# Shaping a nanobody to a charged and aromatic site

How does a binder cover exposed aromatic rings without stranding the charges around them? That is the problem at this site on a DUF1033 family protein from Bacillaceae, where tryptophan and phenylalanine lie among acids and lysines. Covering a ring frees water, but burying a charge is costly unless it finds a partner.

Target sequence: MILYQMKNLVQFIRRIRRCIFMASYSVIRMSGEAEPWWFFSDWEKDITEKMEFTNEKEAFEQFLALVRELSGEYKNRKQKKNTVAFWDEGEKVFCESCDDDLQIYHGLILMDGKDLKVFTNEEKQELQTVMENVVPR

Starting nanobody: QVQLVETGGGLVQPGGSLKLSCAASGSSVKIYPAGWYRQAPGKQRELVATMLYSGSSNSEDSVKGRFTISRDNAKNTVYLQMNSLKPEDTAVYYCNAKLSPGSSDDYWGQGTQVTVSS

In silico complex, binder last:
């Protein structure tokens, strides 16, 4: 009886720990020919940096810090679907298959597991404030 | 104003095929990244397939192997080849695309109805 109950408790504790430690947020930087909100199935090939967090607030603060940094580095920026794109018109590469130039975009994404993080109204406002107030150098 | 125009929809029997086309209303306007979406009655609009200007493409799992996105840059046109059609493919199909390399604005067509029924 007691030993059987202890086995069940151990398994229950392991499941709780696995749930807690598997909670995962990712701040992703990417660079490629399209803004991050297009989400092609092979979009991960364009990832230049991926930072993982177990704490949602830390992930959002890191995302926002990168939005601030890139807003200072690039002349253009736009947010869509809780992702942000940054670009300068002069940063292009020739695409032979297109016989044309491709505009290069730098993207920031905040993921909640496999999905885009849904921002609260407060988080949306914080993001908007950073994007409106930082002037490119 | 420039609009995207979808064509090629219609009524087709299960197992049949359709080819949808998407082009800007001024046929010389380039299409950059593009996607096909669909919306069935009472459902949210969902992504079906996407294609980059460079030619990299993907179809979603529900249609993979049956639907193929392609593009013809000389004609400034993006296509959706739809094979082995099923009643659950019945929806309005929309093209979404960027029409300028220096702008992040995207455009939507008005949609074309696809109906799969016996």
């Amino acid at each position: 009886m007691i030993l059987y109950q202890m086995k069940n408790l151990v398994q229950f504790i392991r499941r709780i720990r696995r749930c807690i430690f598997m909670a995962s947020y990712s701040v992703i930087r990417m660079s490629g020919e399209a803004e991050p909100w297009w989400f092609f199935s092979d979009w991960e090939k364009d990832i230049t940096e991926k930072m993982e967090f177990t704490n949602e607030k830390e992930a959002f603060e890191q995302f926002l810090a990168l939005v601030r940094e890139l807003s200072g580095e690039y002349k253009n920026r736009k947010q869509k679907k809780n992702t942000v794109a940054f670009w300068d018109e002069g940063e292009k590469v020739f695409c032979e298959s297109c016989d044309d130039d491709l505009q290069i975009y730098h993207g920031l994404i905040l993921m909640d597991g496999k999905d885009l993080k849904v921002f609260t109204n407060e988080e949306k406002q914080e993001l908007q404030t950073v994007m409106e107030n930082v002037v490119p150098r | 104003q420039v609009q995207l125009v979808e064509t090629g929809g219609g009524l087709v029997q299960p197992g049949g095929s359709l080819k949808l086309s998407c082009a800007a209303s001024g046929s010389s306007v380039k299409i950059y990244p593009a996607g096909w979406y669909r919306q069935a009655p009472g459902k949210q609009r969902e992504l079906v397939a996407t294609m980059l200007y460079s030619g990299s493409s993907n179809s979603e799992d529900s249609v993979k192997g049956r639907f193929t996105i392609s593009r013809d840059n000389a004609k400034n046109t993006v296509y959706l080849q739809m094979n082995s059609l099923k009643p659950e493919d019945t929806a309005v199909y929309y093209c979404n695309a960027k029409l300028s390399p220096g702008s992040s604005d995207d455009y939507w067509g008005q949609g074309t109805q696809v109906t799969v029924s016996s």

All structures and binding effects here come from models, and none is an experimental finding. Numbering runs sequentially along each chain, without an antibody scheme. Each round makes replacements in the nanobody and compares the result with the reference, the best design so far.

## The polar contacts of CDR3 and CDR2

Round 1. What does S104Y + D105N do? In CDR3, Ser104 lies against target Glu35 and Trp37 and hydrogen-bonds to target Lys78, with which Asp105 forms a salt bridge.

Prediction: the pair is deleterious, and the starting design remains the reference. Tyr104 touches only target Lys78, and Asn105 finds no lasting partner. Removing both polar links to that lysine probably costs more than the ring returns.

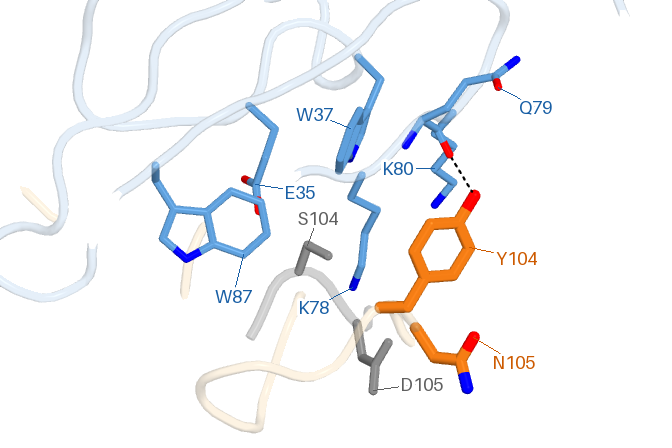
S104Y + D105N near target Glu35, Trp37 and Lys78, with old side chains gray, new ones orange and target residues blue. The close-ups each come from a single predicted structure, whose polar contacts are dashed; the discussion ignores those that don't recur across predictions.

Round 2. How does V29Y + Y53R + S54G + K98G fare? Val29 has no regular contact. In CDR2, Tyr53 rests against target Cys98, Asp100 and Leu102, hydrogen-bonding to the aspartate, while Ser54 hydrogen-bonds to target Glu33 and Ser97. In CDR3, Lys98 pairs with target Glu35 and hydrogen-bonds to target Tyr105.

Prediction: this is a poorer binder and is set aside. Arg53 keeps the tyrosine's neighbours and gains a salt bridge to target Asp100, while Tyr29 contacts nothing. Gly54 retains only a backbone bond to target Glu33, and Gly98 just grazes target Trp38. The glycines' losses may outweigh the new bridge.

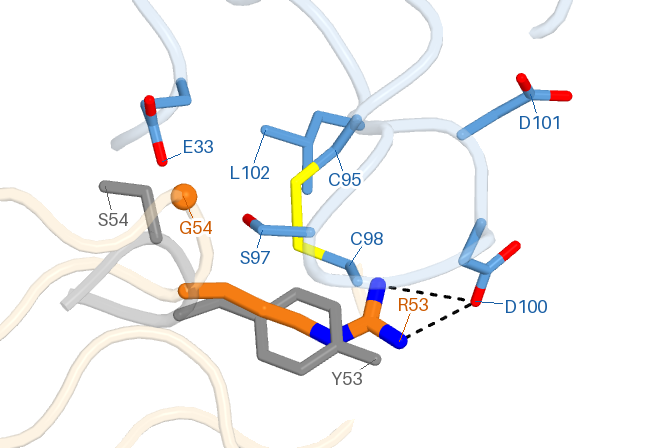
Y53R + S54G near target Glu33, Ser97, Cys98, Asp100 and Leu102.

Round 3. What about A34S + S56E? Ala34 in CDR1 brushes target Trp38 and Phe40, and Ser56 in CDR2 brushes target Asp42.

Prediction: binding is weaker, so neither replacement is kept. Ser34 still grazes target Phe40, but Glu56 sits close to target Glu33 and Asp42. Repulsion between like charges is the likely cost.

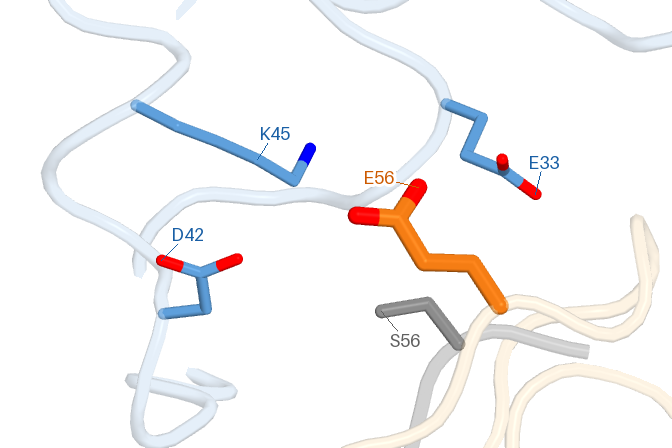
S56E near target Glu33, Asp42 and Lys45.

## Around target Trp38 and Phe40

Round 4. What follows from P33M + D105K? Pro33 in CDR1 leans on target Trp38, and Asp105 pairs with target Lys78.

Prediction: the variant is a weaker binder, and the reference stands. Met33 reaches both target Trp38 and Phe40, but Lys105 has no stable partner, and the binder shifts. Its Lys30 trades a salt bridge with target Asp100 for a backbone bond to target Cys98. Tyr32 gains contacts, while Thr50 and Leu52 lose some. Reversing a charge beside a target lysine is a plausible cause, though the methionine may contribute.

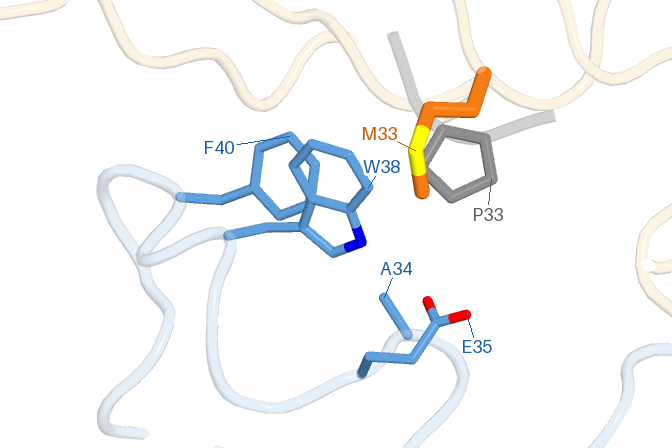
P33M near target Trp38 and Phe40.

Round 5. How does binding respond to P33I + L52W + N96V + S104H? Pro33 and CDR3's Asn96 touch target Trp38, and CDR2's Leu52 touches target Glu33 and Phe40. Ser104 sits by target Glu35, Trp37 and Lys78.

Prediction: the set is beneficial and becomes the reference. Ile33 spans target Trp38 and Phe40, and Val96 offers that tryptophan a nonpolar surface. Trp52 keeps the leucine's partners, adds target Ala34 and Lys45, and hydrogen-bonds to target Asp42. His104 lies against target Trp87 and Tyr105, hydrogen-bonding to the latter. The binder's Lys98 also settles against that tyrosine as Pro101 loses its bond to it, and Asp105 gains a bridge to target Lys80. Fuller coverage of the aromatic rings probably helps, but no single replacement can be credited.

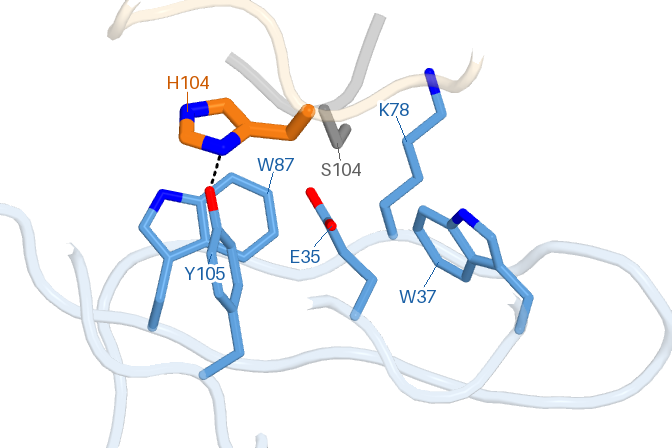
S104H among target Glu35, Trp37, Lys78, Trp87 and Tyr105.

Round 6. Where does I33P + W52L + S54G + K98G lead? Ile33 covers target Trp38 and Phe40, and Trp52 spreads from target Phe40 to Asp42. Ser54 bonds to target Glu33 and Ser97, and Lys98 to target Glu35 and Tyr105.

Prediction: binding is far weaker, and the round 5 design stays. The model cannot place this variant reliably, so its contacts are unknown. Shrinking the nonpolar cover while removing polar side chains may leave too little to hold it.

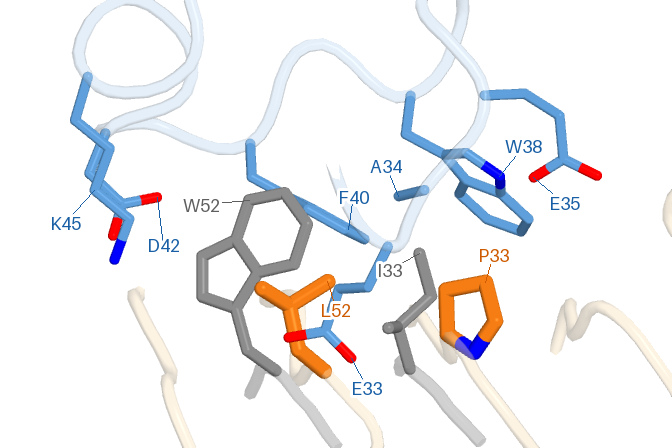
W52L + I33P near target Glu33, Trp38, Phe40 and Asp42.

## The contacts of Tyr53 and the CDR3 aspartates

Round 7. What is the effect of Y53D + H104V? Tyr53 lies along target Cys98, Asp100 and Leu102, and His104 meets target Trp87 and Tyr105.

Prediction: the pair is strongly deleterious and is dropped. No dependable binding geometry emerges. Asp53 would bring negative charge toward target Asp100, and valine cannot supply the histidine's hydrogen bond.

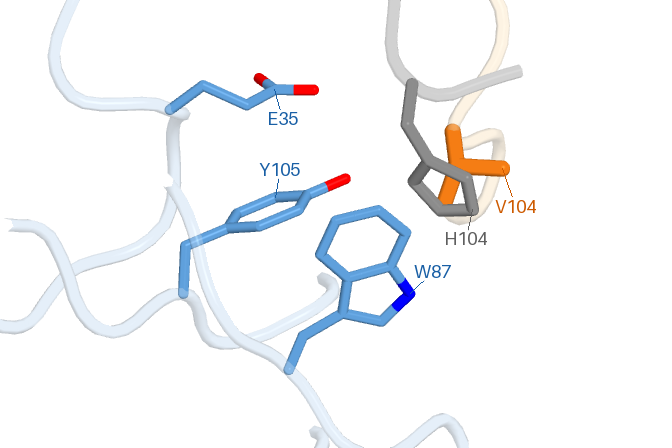
H104V near target Glu35, Trp87 and Tyr105.

Round 8. What happens to CDR2 with Y53P + S54W + S56A + N58S? Tyr53 and Ser54 both hydrogen-bond to target Glu33, and to target Asp100 and Ser97 respectively. Ser56 skims target Asp42, and Asn58 bonds to target Ser41.

Prediction: this is a much poorer binder, which leaves the reference unchanged. Its placement is uncertain. Proline has no backbone NH to donate, and tryptophan may crowd the serine's position, so the loop could lose its fit.

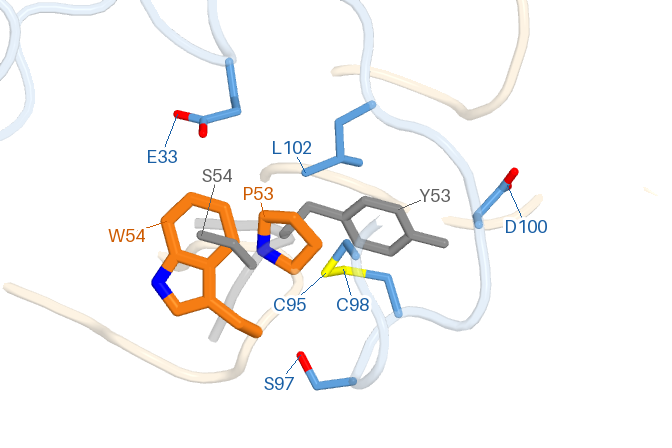
S54W + Y53P near target Glu33, Ser97, Cys98 and Asp100.

Round 9. What comes of K30R + M51Y + D105Q + D106F? Lys30 in CDR1 pairs with target Asp100, and Met51 grazes target Phe40. Asp105 bridges to target Lys78 and Lys80, while Asp106 pairs with that same Lys80 and touches target Trp38.

Prediction: far weaker binding rules the set out. With no trustworthy complex to inspect, we can only infer a cause. Arginine preserves the charge at position 30, but the target lysines lose both acidic partners.

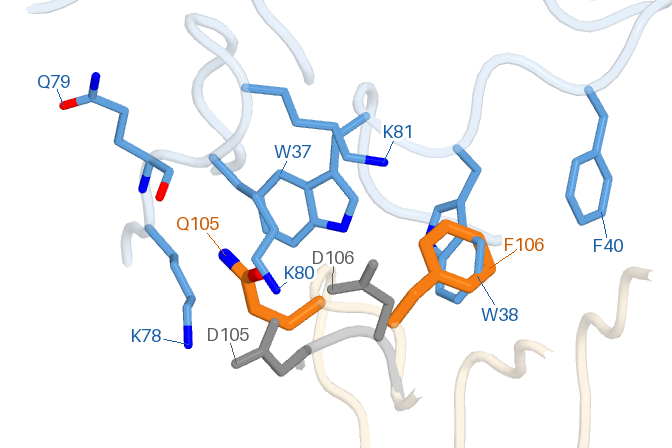
D106F + D105Q, overlaid on the reference's pose, near target Trp38, Lys78 and Lys80.

Round 10. And K30P + Y53E + V96A + D106N? Lys30 and Tyr53 both engage target Asp100. Val96 and Asp106 touch target Trp38, and Asp106 pairs with target Lys80.

Prediction: the combination is severely deleterious and is not retained. The binder finds no convincing position. Target Asp100 would lose a positive partner and face an acid, while Asn106 cannot form a salt bridge and Ala96 offers less surface.

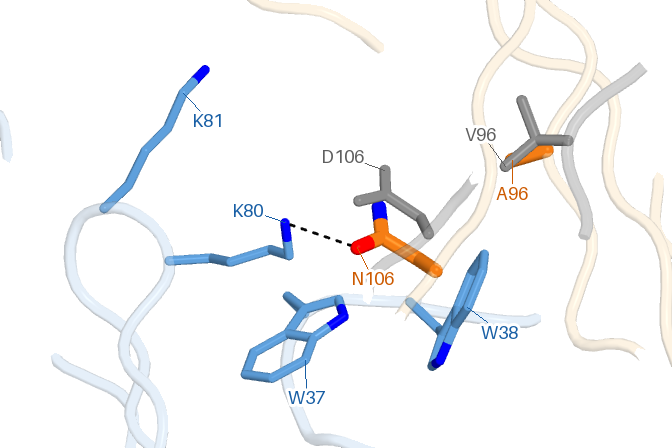
D106N + V96A near target Trp38 and Lys80.

## Small binder residues near the aromatic rings

Round 11. How does I33W + S54P + G55A + A97Q compare? Ile33 contacts target Trp38 and Phe40, and Ser54 bonds to target Glu33 and Ser97. Gly55 has no consistent partner, and Ala97 skims target Trp38.

Prediction: this is a far weaker binder, so the reference holds. Its orientation is unresolved. Tryptophan may be too bulky at position 33, and proline removes the serine's hydroxyl while constraining CDR2.

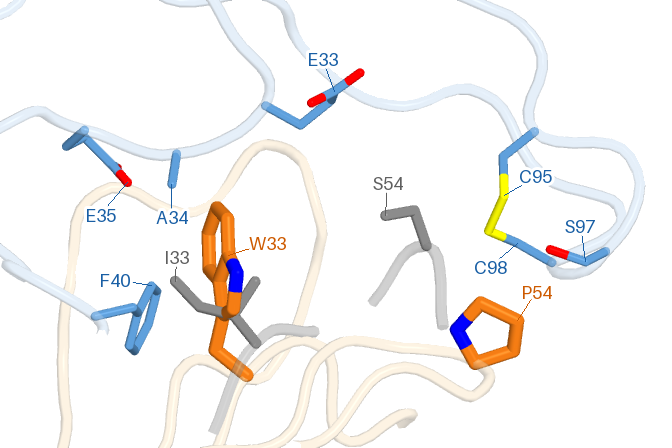
I33W + S54P near target Glu33, Phe40 and Ser97.

Round 12. What does G35Q + N58I + A97W + D106S bring? Gly35 and Ala97 lightly touch target Phe40 and Trp38 respectively. Asn58 bonds to target Ser41, and Asp106 pairs with target Lys80.

Prediction: binding is much weaker, and nothing carries forward. The model settles on no credible arrangement. Added bulk near the rings, lost polar links, or both could be responsible.

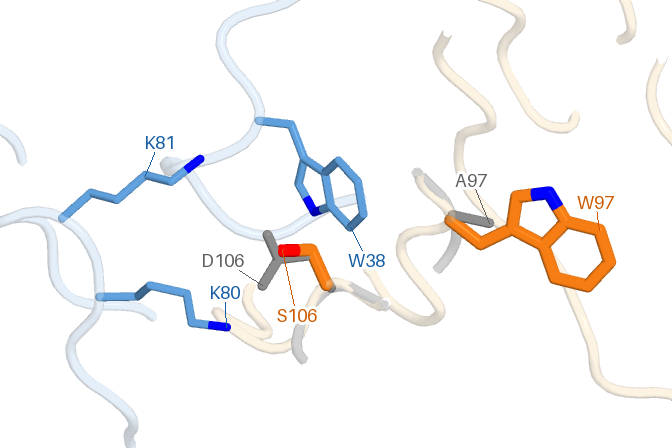
D106S + A97W, overlaid on the reference's pose, near target Trp38 and Lys80.

Round 13. How about G35Y + T50S? Both old residues face target Phe40, Gly35 only marginally and Thr50 in direct contact.

Prediction: the pair is strongly deleterious and is discarded. Again the docking is unreliable. A tyrosine may not fit where glycine sat, and serine lacks the threonine's methyl group.

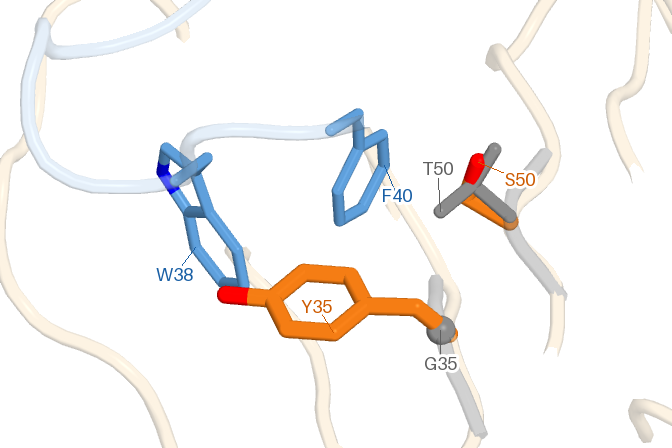
T50S + G35Y, overlaid on the reference's pose, near target Trp38 and Phe40.

## Along CDR3 and back to CDR2

Round 14. What if V96N + H104S restores two starting residues? Val96 rests against target Trp38, and His104 against target Trp87 and Tyr105.

Prediction: this is a poorer binder, so valine and histidine stay. Asn96 only brushes target Trp38, and Ser104 returns to target Trp37 and Lys78. The binder's Lys98 no longer lies against target Tyr105, and its Asp105 loses the bridge to target Lys80. Val96 and His104 thus appear to help as a pair, perhaps by seating CDR3, though their shares remain unknown.

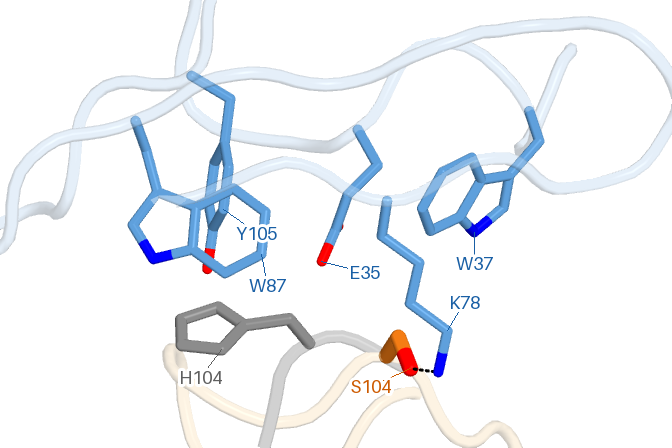
H104S among target Trp37, Lys78, Trp87 and Tyr105.

Round 15. What does G55N + P101M do? Neither Gly55 in CDR2 nor Pro101 in CDR3 holds a lasting target contact.

Prediction: binding is stronger, and this becomes the reference. The new residues make no lasting contact either. Elsewhere, the binder's Lys30 bonds to the backbone of target Cys98, and its Tyr32 meets and hydrogen-bonds to target Asp100. Meanwhile Trp52, Tyr53 and Lys98 lose packing against target Glu33, Asp100 and Tyr105 respectively. The contacts do not clearly explain the gain, which may reflect altered loop shape.

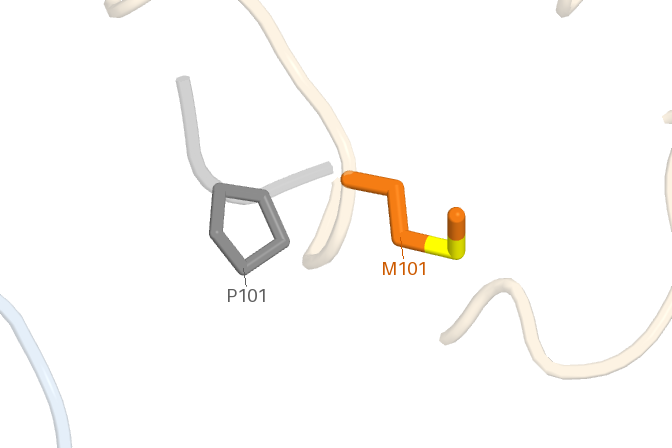
P101M, with no target residue near enough to be drawn.

## The whole interface

The best design is that of round 15, carrying P33I + L52W + G55N + N96V + P101M + S104H. It is expected to be a far stronger binder than the start, although its modelled interface is only moderately certain.

Final nanobody: QVQLVETGGGLVQPGGSLKLSCAASGSSVKIYIAGWYRQAPGKQRELVATMWYSNSSNSEDSVKGRFTISRDNAKNTVYLQMNSLKPEDTAVYYCVAKLSMGSHDDYWGQGTQVTVSS

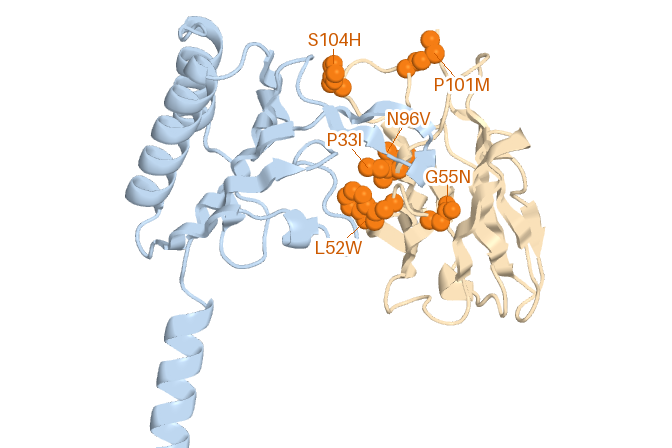
The final complex, with the target pale blue, the binder pale orange and side chains that differ from the start as orange spheres.

What, then, does this target want? Every round combines replacements, so advice on single positions is inference. The predictions favor nonpolar cover for its rings: binder Ile33, Leu47, Thr50 and Trp52 against target Phe40, and Val96 against target Trp38. At binder position 104 they favor histidine, which both touches and hydrogen-bonds to target Tyr105 beside Trp87.

They also favor matched charges, with binder Lys30 facing target Asp100, Lys98 facing target Glu35, and Asp105 and Asp106 facing the target's Lys78 and Lys80 patch. Binder Tyr32 and Tyr53 cover target Cys98 and Leu102, and Asn58 hydrogen-bonds to target Ser41.

The predictions disfavor designs that put acids at binder positions 53 or 56, remove the charge at 98, 105 or 106, replace Ser54, or add bulk at 35 or 97.